# Mutating a nanobody against a Mycobacteroides chelonae DUF2384 protein

The starting design was a 113-residue nanobody modelled against the DUF2384 domain-containing protein of Mycobacteroides chelonae, with all three of its CDR loops on the target. Every structure and outcome described here was predicted, and none was measured.

Target sequence: MASGAVDAEPSLDPREVVMAQARMILGDPLAALVNGSLSEPADSGQRDVQFMRSSVALAAFRLVAERNGEGLAKNWLISANGMADEAPVDLLYQGRYSDVMAAAETLVLSQ

Starting binder: QVQLQESGGGLVQPGGSLRLSCAASGTFNSRRALGWYRQAPGKERELVASITFRGVAIYAESVEGRFTISRDNVKNTLYLQMNSLKPEDTAMYYCRDILDTSWGQGTQVTVSS

The two are predicted to dock like this:
């Protein structure tokens, strides 16, 4: 440990790449909310969950942002809407990924 | 224009508790996620906790289990219950919408023996 056994390159785990993209594109506070944690994942299962949430959030974000701009897309991700008072991030937390994408598609078509 | 106003800070001994409040001025009904941030002297601001309109909350590792974020969507008020306070929690505390770019005056929390 103290003898300088430092990884010369960061891990290229594809899950970590997507989560890093989410932080870069969405910003740290929103990416943390998307992931449901301000901490690094404790295990591979949590990493899988954060990877899925980041992947779906980015796909939905890009769809909405292309039509309506990045500001609106970020606002949409964290804003409760509809009769259920659920934001897209609430749906991500519940694992309702297809519902997030359907909501993004509906928003884009209604515009 | 709407501003969120922090209150509830103070001086407390280690192990003590405080409850911070954040209230909107003017007409305000945010359906967006809100958060509490803090900044200790000489340090960068950090997100302490955030909560969605529906009540899904996340916490910084350093406060998990000790702090509880909550919101009253009728009163448009955000709260931070802080228990088991440590000297390391000494900071100016701020609330805001997590996408906002401006800061209020904050409320000072000082944990000192």
């Amino acid at each position: 440990m103290a003898s300088g056994a430092v990884d010369a390159e960061p891990s290229l785990d594809p899950r970590e790449v997507v989560m890093a993209q989410a932080r870069m594109i969405l910003g740290d506070p929103l990416a943390a909310l998307v992931n449901g944690s301000l901490s690094e994942p404790a295990d591979s299962g949590q990493r899988d969950v954060q990877f899925m949430r980041s992947s779906v959030a980015l796909a939905a974000f890009r769809l909405v942002a292309e039509r309506n701009g990045e500001g609106l897309a970020k606002n949409w991700l964290i804003s409760a809407n509809g009769m259920a008072d659920e934001a897209p991030v609430d749906l991500l937390y519940q694992g309702r990924y297809s519902d997030v994408m359907a909501a993004a598609e509906t928003l884009v078509l209604s515009q | 224009q709407v501003q969120l106003q922090e209150s509830g800070g103070g001086l407390v001994q280690p192990g003590g508790s405080l409850r911070l409040s954040c209230a909107a001025s003017g007409t305000f009904n945010s359906r967006r996620a809100l958060g509490w941030y803090r900044q200790a002297p000489g340090k960068e601001r950090e997100l302490v906790a955030s909560i969605t309109f529906r009540g899904v909350a996340i916490y910084a590792e350093s406060v998990e289990g000790r702090f509880t974020i909550s919101r009253d969507n009728v009163k448009n008020t955000l709260y931070l219950q802080m228990n088991s306070l440590k000297p390391e929690d000494t900071a100016m505390y701020y609330c805001r919408d997590i996408l906002d770019t401006s800061w209020g005056q904050g409320t000072q929390v000082t944990v000192s023996s």

Residues are numbered sequentially along each chain, without an antibody numbering scheme. In the binder's CDR1, R31 and A33 made backbone hydrogen bonds with target A80 and I78, respectively, while R31 also formed a salt bridge with target D85. CDR2 stretched from target L33 and the G36–S37 loop to the acidic D85, E86 and D90. In CDR3, I98 and L99 lay against helical target residues, including P29, L33 and I78, and framework L47 met target P29 and L38.

Each trial mutated the best design so far, called the baseline, and was compared with it.

## Trial 1: Y59F/I98S

Y59F/I98S altered binder Y59 in CDR2, which only grazed target L38, and I98 in CDR3, which rested against target P29, L33 and I78. The complex was predicted to be far weaker than the baseline, and both mutations were discarded. No reliable binding pose emerged. A small, polar serine would plausibly leave that hydrophobic patch uncovered, although its effect could not be separated from that of Y59F.

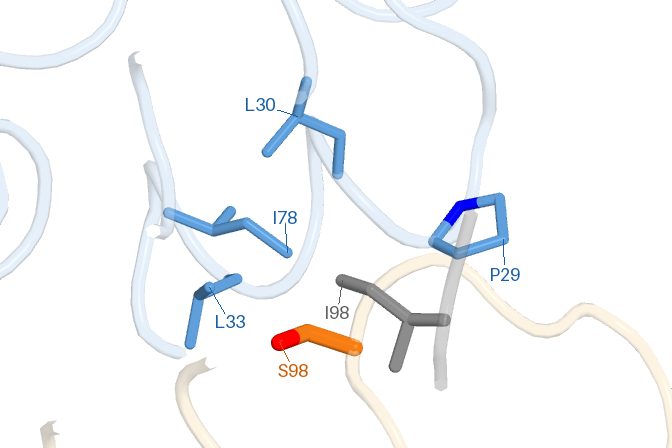
I98S is shown with target P29, L30, L33 and I78; in the close-ups, the old side chain is gray, the new one orange and the target's residues blue. Each close-up shows one of several predicted models, with close polar atoms joined by dashes; the text goes by what most predictions agree on, which may be fewer bonds.

## Trial 2: S50R

S50R replaced a CDR2 serine that just brushed target L33. Under this mutation, predicted binding was far worse, so the serine stayed. The variant could not be placed on the target with confidence. A long, charged side chain probably fitted poorly in a space beside a leucine.

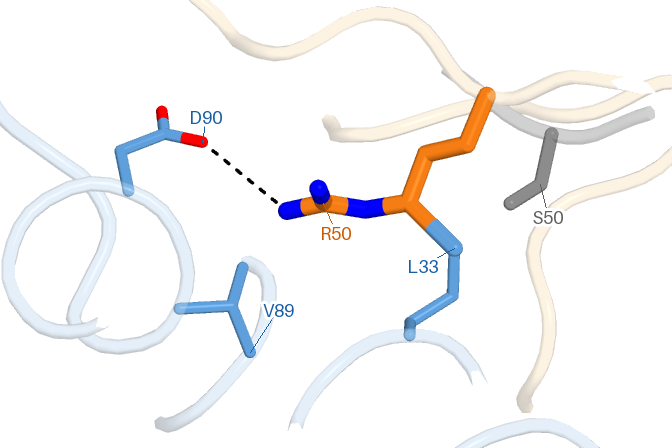
S50R is shown with target L33, V89 and D90.

## Trial 3: V56I

V56I lengthened a CDR2 side chain that leaned on target Y93. The variant's computed binding roughly paralleled the baseline, which was retained. Isoleucine reached target D90 as well as Y93, but an extra methylene group presumably had little to offer a carboxylate.

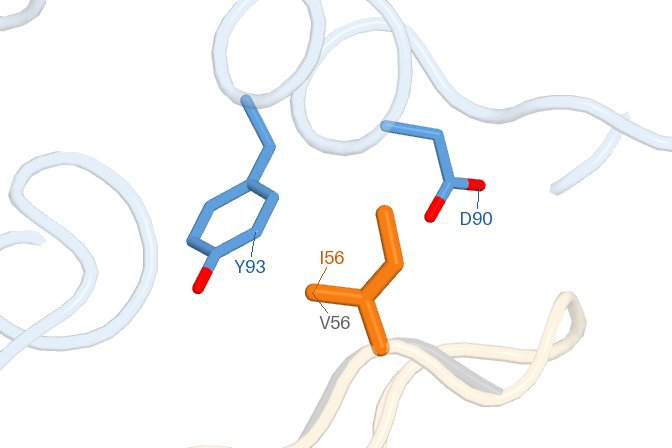
V56I is shown with target D90 and Y93.

## Trial 4: F53Y/I58V

F53Y/I58V changed two CDR2 residues: F53 lay against target A80 and D85, and I58 against target A32, L33, G36 and S37. The complex was predicted to be tighter, and the variant became the baseline.

Binder Y53 kept the same neighbours, and V58 added target L38, while binder R54 lost a hydrogen bond to the backbone of target A84. Tyrosine may have suited the polar surroundings of D85, or valine may have settled more easily against the loop, but neither mutation was tested alone.

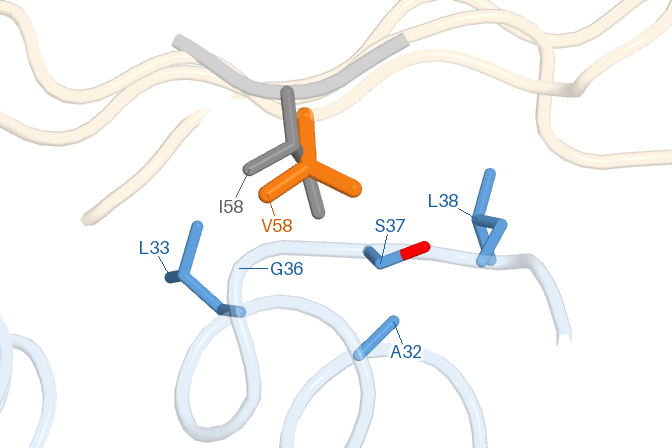
I58V is shown with target A32, L33, G36, S37 and L38.

## Trial 5: I98L

I98L moved the branch point of the CDR3 side chain that covered target P29, L33 and I78. Under this mutation, modelled binding was better, and leucine was carried forward.

Binder L98 kept P29 and L33 but exchanged I78 for target L30, which binder L99 now also reached. Binder R32 lost some contact with target N75 and S79. Since the two isomers are similarly hydrophobic, the gain probably came from shape.

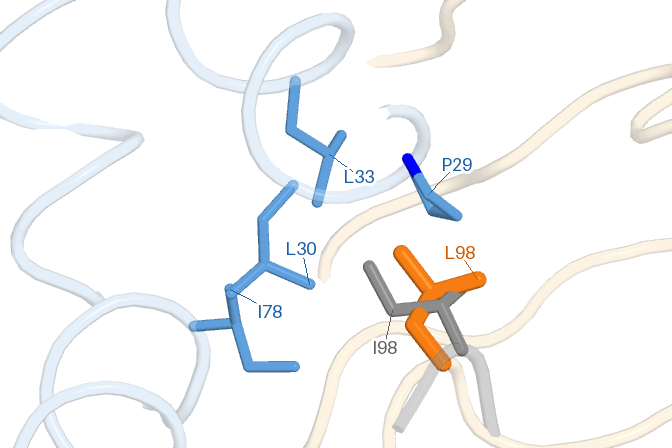
I98L is shown with target P29, L30, L33 and I78.

## Trial 6: R54Y

R54Y replaced a CDR2 arginine lying against target D85, E86 and D90, whose hydrogen bond to the target A84 backbone came and went between models. In the prediction, the variant underperformed the baseline by a wide margin and was dropped. It yielded no dependable pose. The likely cost was exchanging a flexible, positive side chain for a neutral ring amid acidic residues.

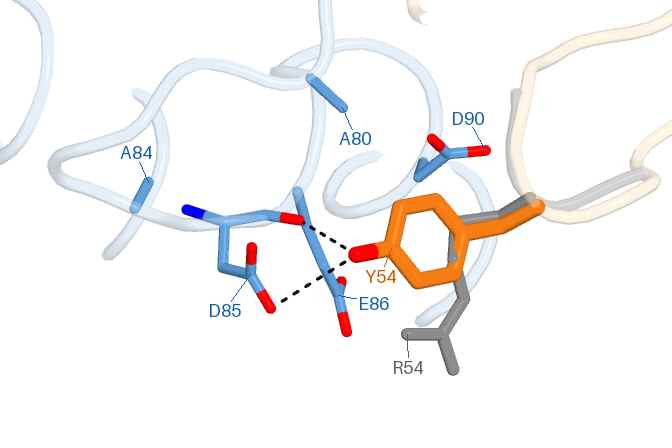
R54Y is shown with target A80, A84, D85, E86 and D90.

## Trial 7: S30R/V56W

S30R/V56W changed binder S30 in CDR1, which had no consistent target contact, and V56, which rested on target Y93. The complex was expected to be tighter than the baseline, and both mutations were adopted.

Binder R30 likewise found no lasting partner, whereas W56 covered target D90 and Y93. Binder T52 shifted its packing from target D90 to V89, and R54 gained a backbone hydrogen bond to D90. Isoleucine had reached the same residues as W56 without benefit, so the indole's broader surface may have mattered. The added charge of R30 could also have helped from a distance.

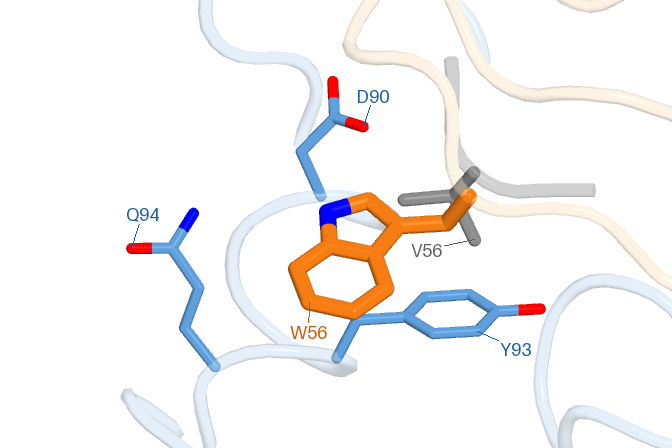
V56W is shown with target D90, Y93 and Q94.

## Trial 8: R54I

R54I removed an arginine that now formed a salt bridge with target E86 and a backbone hydrogen bond to target D90. Under this mutation, predicted binding was worse, and arginine was kept.

Isoleucine touched target D85 and D90 but made neither polar interaction, and binder T52 moved back from target V89 to D90. Together with R54Y, this suggested that the acidic patch favored a positive charge over nonpolar bulk.

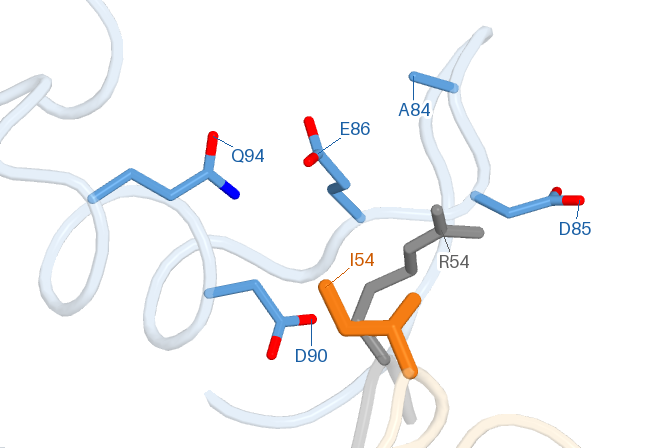
R54I is shown with target A84, D85, E86, D90 and Q94.

## Trial 9: S50R

S50R was applied again, this time to the updated baseline, where binder S50 still only skimmed target L33. The variant's computed binding fell far below the baseline, and it was rejected.

A pose was obtained, with the arginine against target P29 and L33 and hydrogen-bonded to the P29 backbone. These new contacts probably could not repay the cost of crowding a charge into a hydrophobic site.

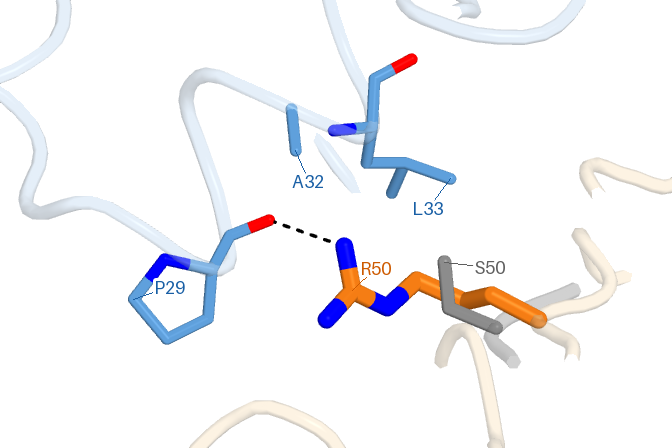
S50R is shown with target P29, A32 and L33.

## Trial 10: V58E

V58E put a carboxylate in place of the CDR2 valine that contacted target L33, G36, S37 and L38. The complex was predicted to be weaker, so valine remained.

Glutamate kept the loop contacts and hydrogen-bonded to target Y93, but left L33. Binder T52 and W56 gained target Y93 and Q94, respectively, while binder L98 lost target P29 and L30. The polar gain apparently did not offset the lost hydrophobic packing.

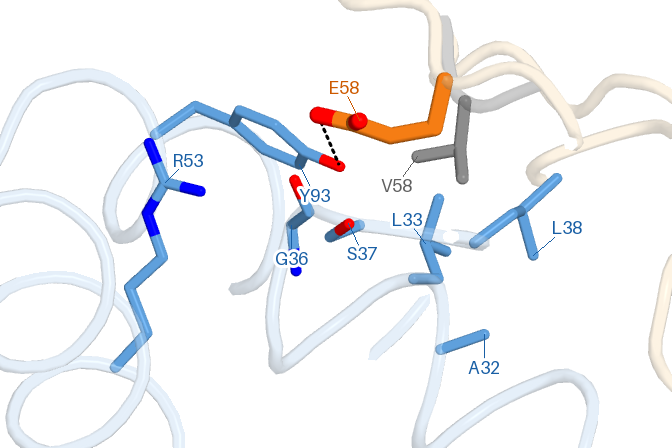
V58E is shown with target A32, L33, G36, S37, L38, R53 and Y93.

## Trial 11: N29Y

N29Y replaced a CDR1 asparagine that, in this baseline, hydrogen-bonded to target N75. Modelled binding was essentially unaffected, and the mutation was not adopted. The tyrosine made no persistent target contact, while binder T52 picked up target Y93. The lost hydrogen bond was probably worth little, as is common where water can take its place.

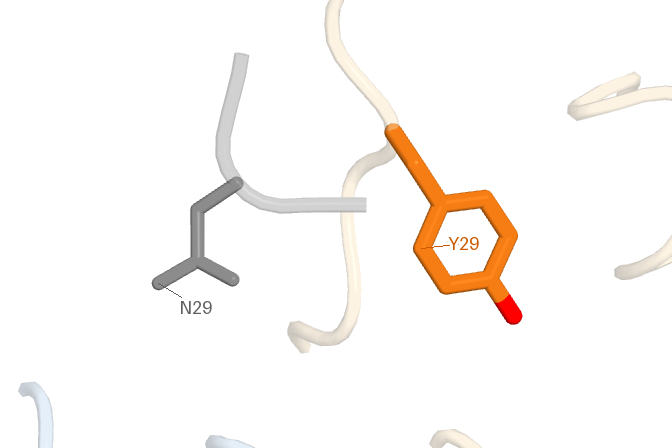
N29Y is shown with the old binder laid onto the new pose and no target residue near enough to be drawn.

## Trial 12: W56R

W56R exchanged the indole lying over target D90 and Y93 for a positively charged side chain. The variant was predicted to outperform the baseline and took its place.

Binder R56 kept the Y93 contact, formed a salt bridge with D90 and hydrogen-bonded to the backbones of target L33 and V89. Binder T52 returned from V89 to D90, and R54 let go of D90. Arginine seemed to suit this site because its flat guanidinium group could both lie against a surface and donate hydrogen bonds in several directions.

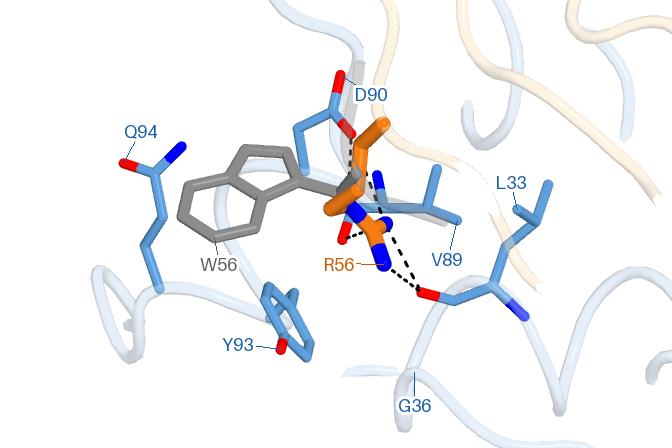
W56R is shown with target L33, G36, V89, D90, Y93 and Q94.

## Trial 13: L99I

L99I altered the CDR3 leucine that sat against target K74, N75 and I78. The complex was expected to be about as tight as the baseline, which stayed unchanged. Isoleucine met the same residues, suggesting that this position was less sensitive to branching than position 98.

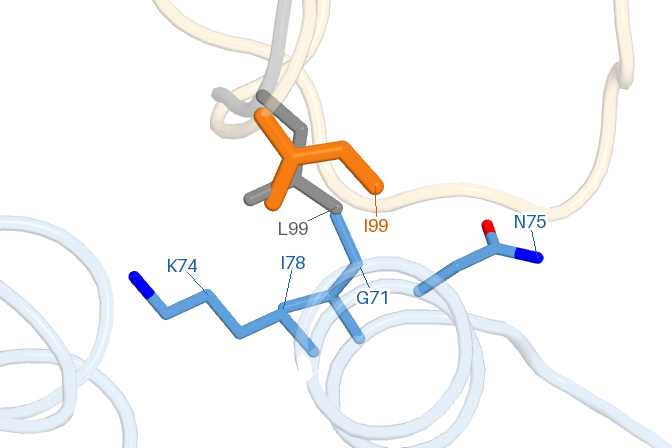
L99I is shown with target G71, K74, N75 and I78.

## Trial 14: R56K

R56K kept the charge of the binder arginine that engaged target D90, Y93 and the backbones of L33 and V89. Under this mutation, computed binding was worse, and arginine was retained.

Lysine held only the Y93 contact, although binder L99 gained target L30. Charge alone therefore seemed insufficient, probably because an ammonium group could not span the partners that guanidinium had joined.

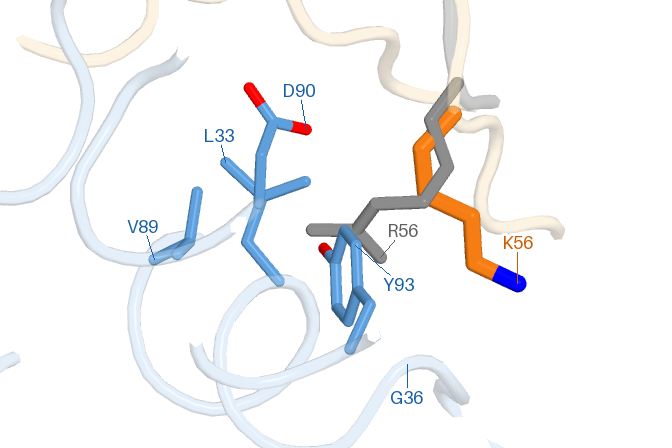
R56K is shown with target L33, G36, V89, D90 and Y93.

## Trial 15: R31L/R56K

R31L/R56K combined the same lysine mutation with replacement of binder R31, which bonded to the target A80 backbone and formed a salt bridge with target D85. The variant's predicted binding greatly underperformed the baseline, and neither mutation was kept.

Binder L31 preserved the main-chain hydrogen bond and packing with A80 but lost the side-chain bonds, and K56 again touched only target Y93. Among other shifts, binder Y53, R54 and L98 lost contact with target D85, E86 and L33, respectively. The decline exceeded that of R56K alone, suggesting that the R31 side chain helped anchor the binder.

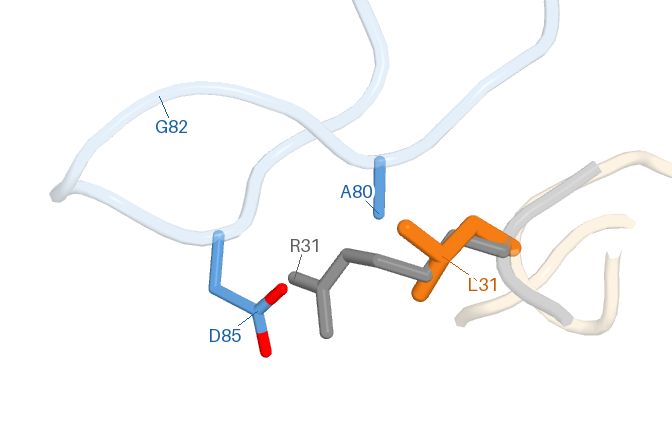
R31L is shown with target A80, G82 and D85.

## Trial 16: A33L

A33L enlarged the CDR1 alanine whose backbone hydrogen-bonded to that of target I78. The complex was predicted to be far weaker than the baseline, so alanine stayed.

The new leucine reached target P29 and L33, but the I78 bond disappeared, as did binder R31's contacts with target A80. A new salt bridge from binder R54 to target D85 did not compensate. The extra bulk probably pushed CDR1 away from the target backbone.

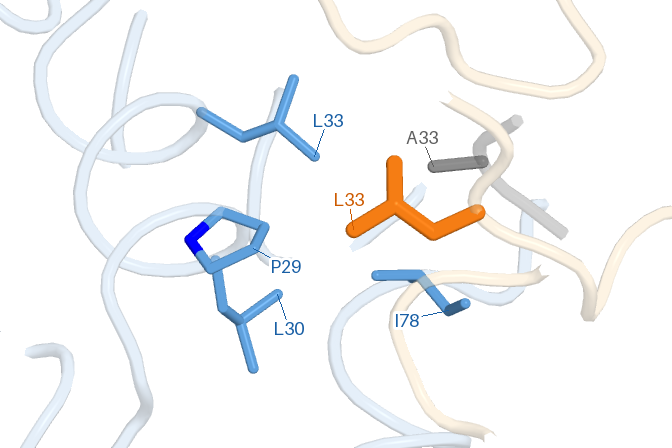
A33L is shown with target P29, L30, L33 and I78.

## The final design

The best design was the one from trial 12, carrying S30R/F53Y/V56R/I58V/I98L relative to the start. It was predicted to bind far better than the starting nanobody, and its interface was modelled with confidence.

Final binder: QVQLQESGGGLVQPGGSLRLSCAASGTFNRRRALGWYRQAPGKERELVASITYRGRAVYAESVEGRFTISRDNVKNTLYLQMNSLKPEDTAMYYCRDLLDTSWGQGTQVTVSS

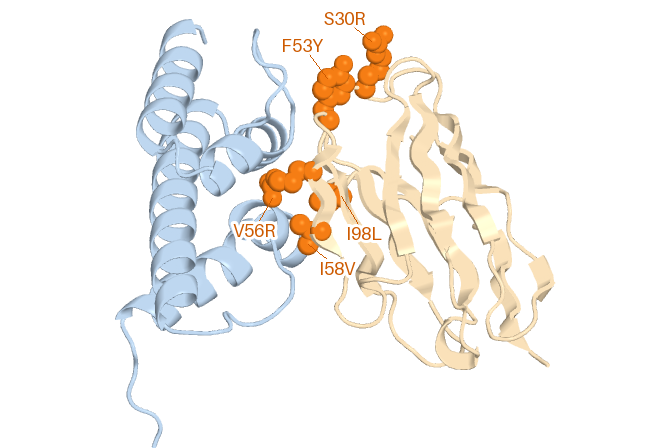
The whole final complex is shown with the target pale blue, the binder pale orange and the side chains that differ from the start as orange spheres.

## What the predictions favored

The predictions favored binder arginines facing the target's acidic residues: R31 at D85, R54 at E86 and R56 at D90. Neutral replacements at position 54 fared worse, as did lysine at position 56. Nearby, binder T52 hydrogen-bonded to D90, and Y53 lay against target A80 and D85.

Around target P29 and L33, they favored well-fitted aliphatic side chains, with leucine at binder position 98 and valine rather than glutamate at 58. Position 99 accepted leucine or isoleucine against target I78, while position 29 appeared to matter little.

Finally, they favored small residues at binder positions 33 and 50, and intact backbone pairing between CDR1 and target I78 and A80. The changes to avoid were added bulk at those two positions, charge in the hydrophobic patch and loss of the interface arginines, even when the replacement made new contacts.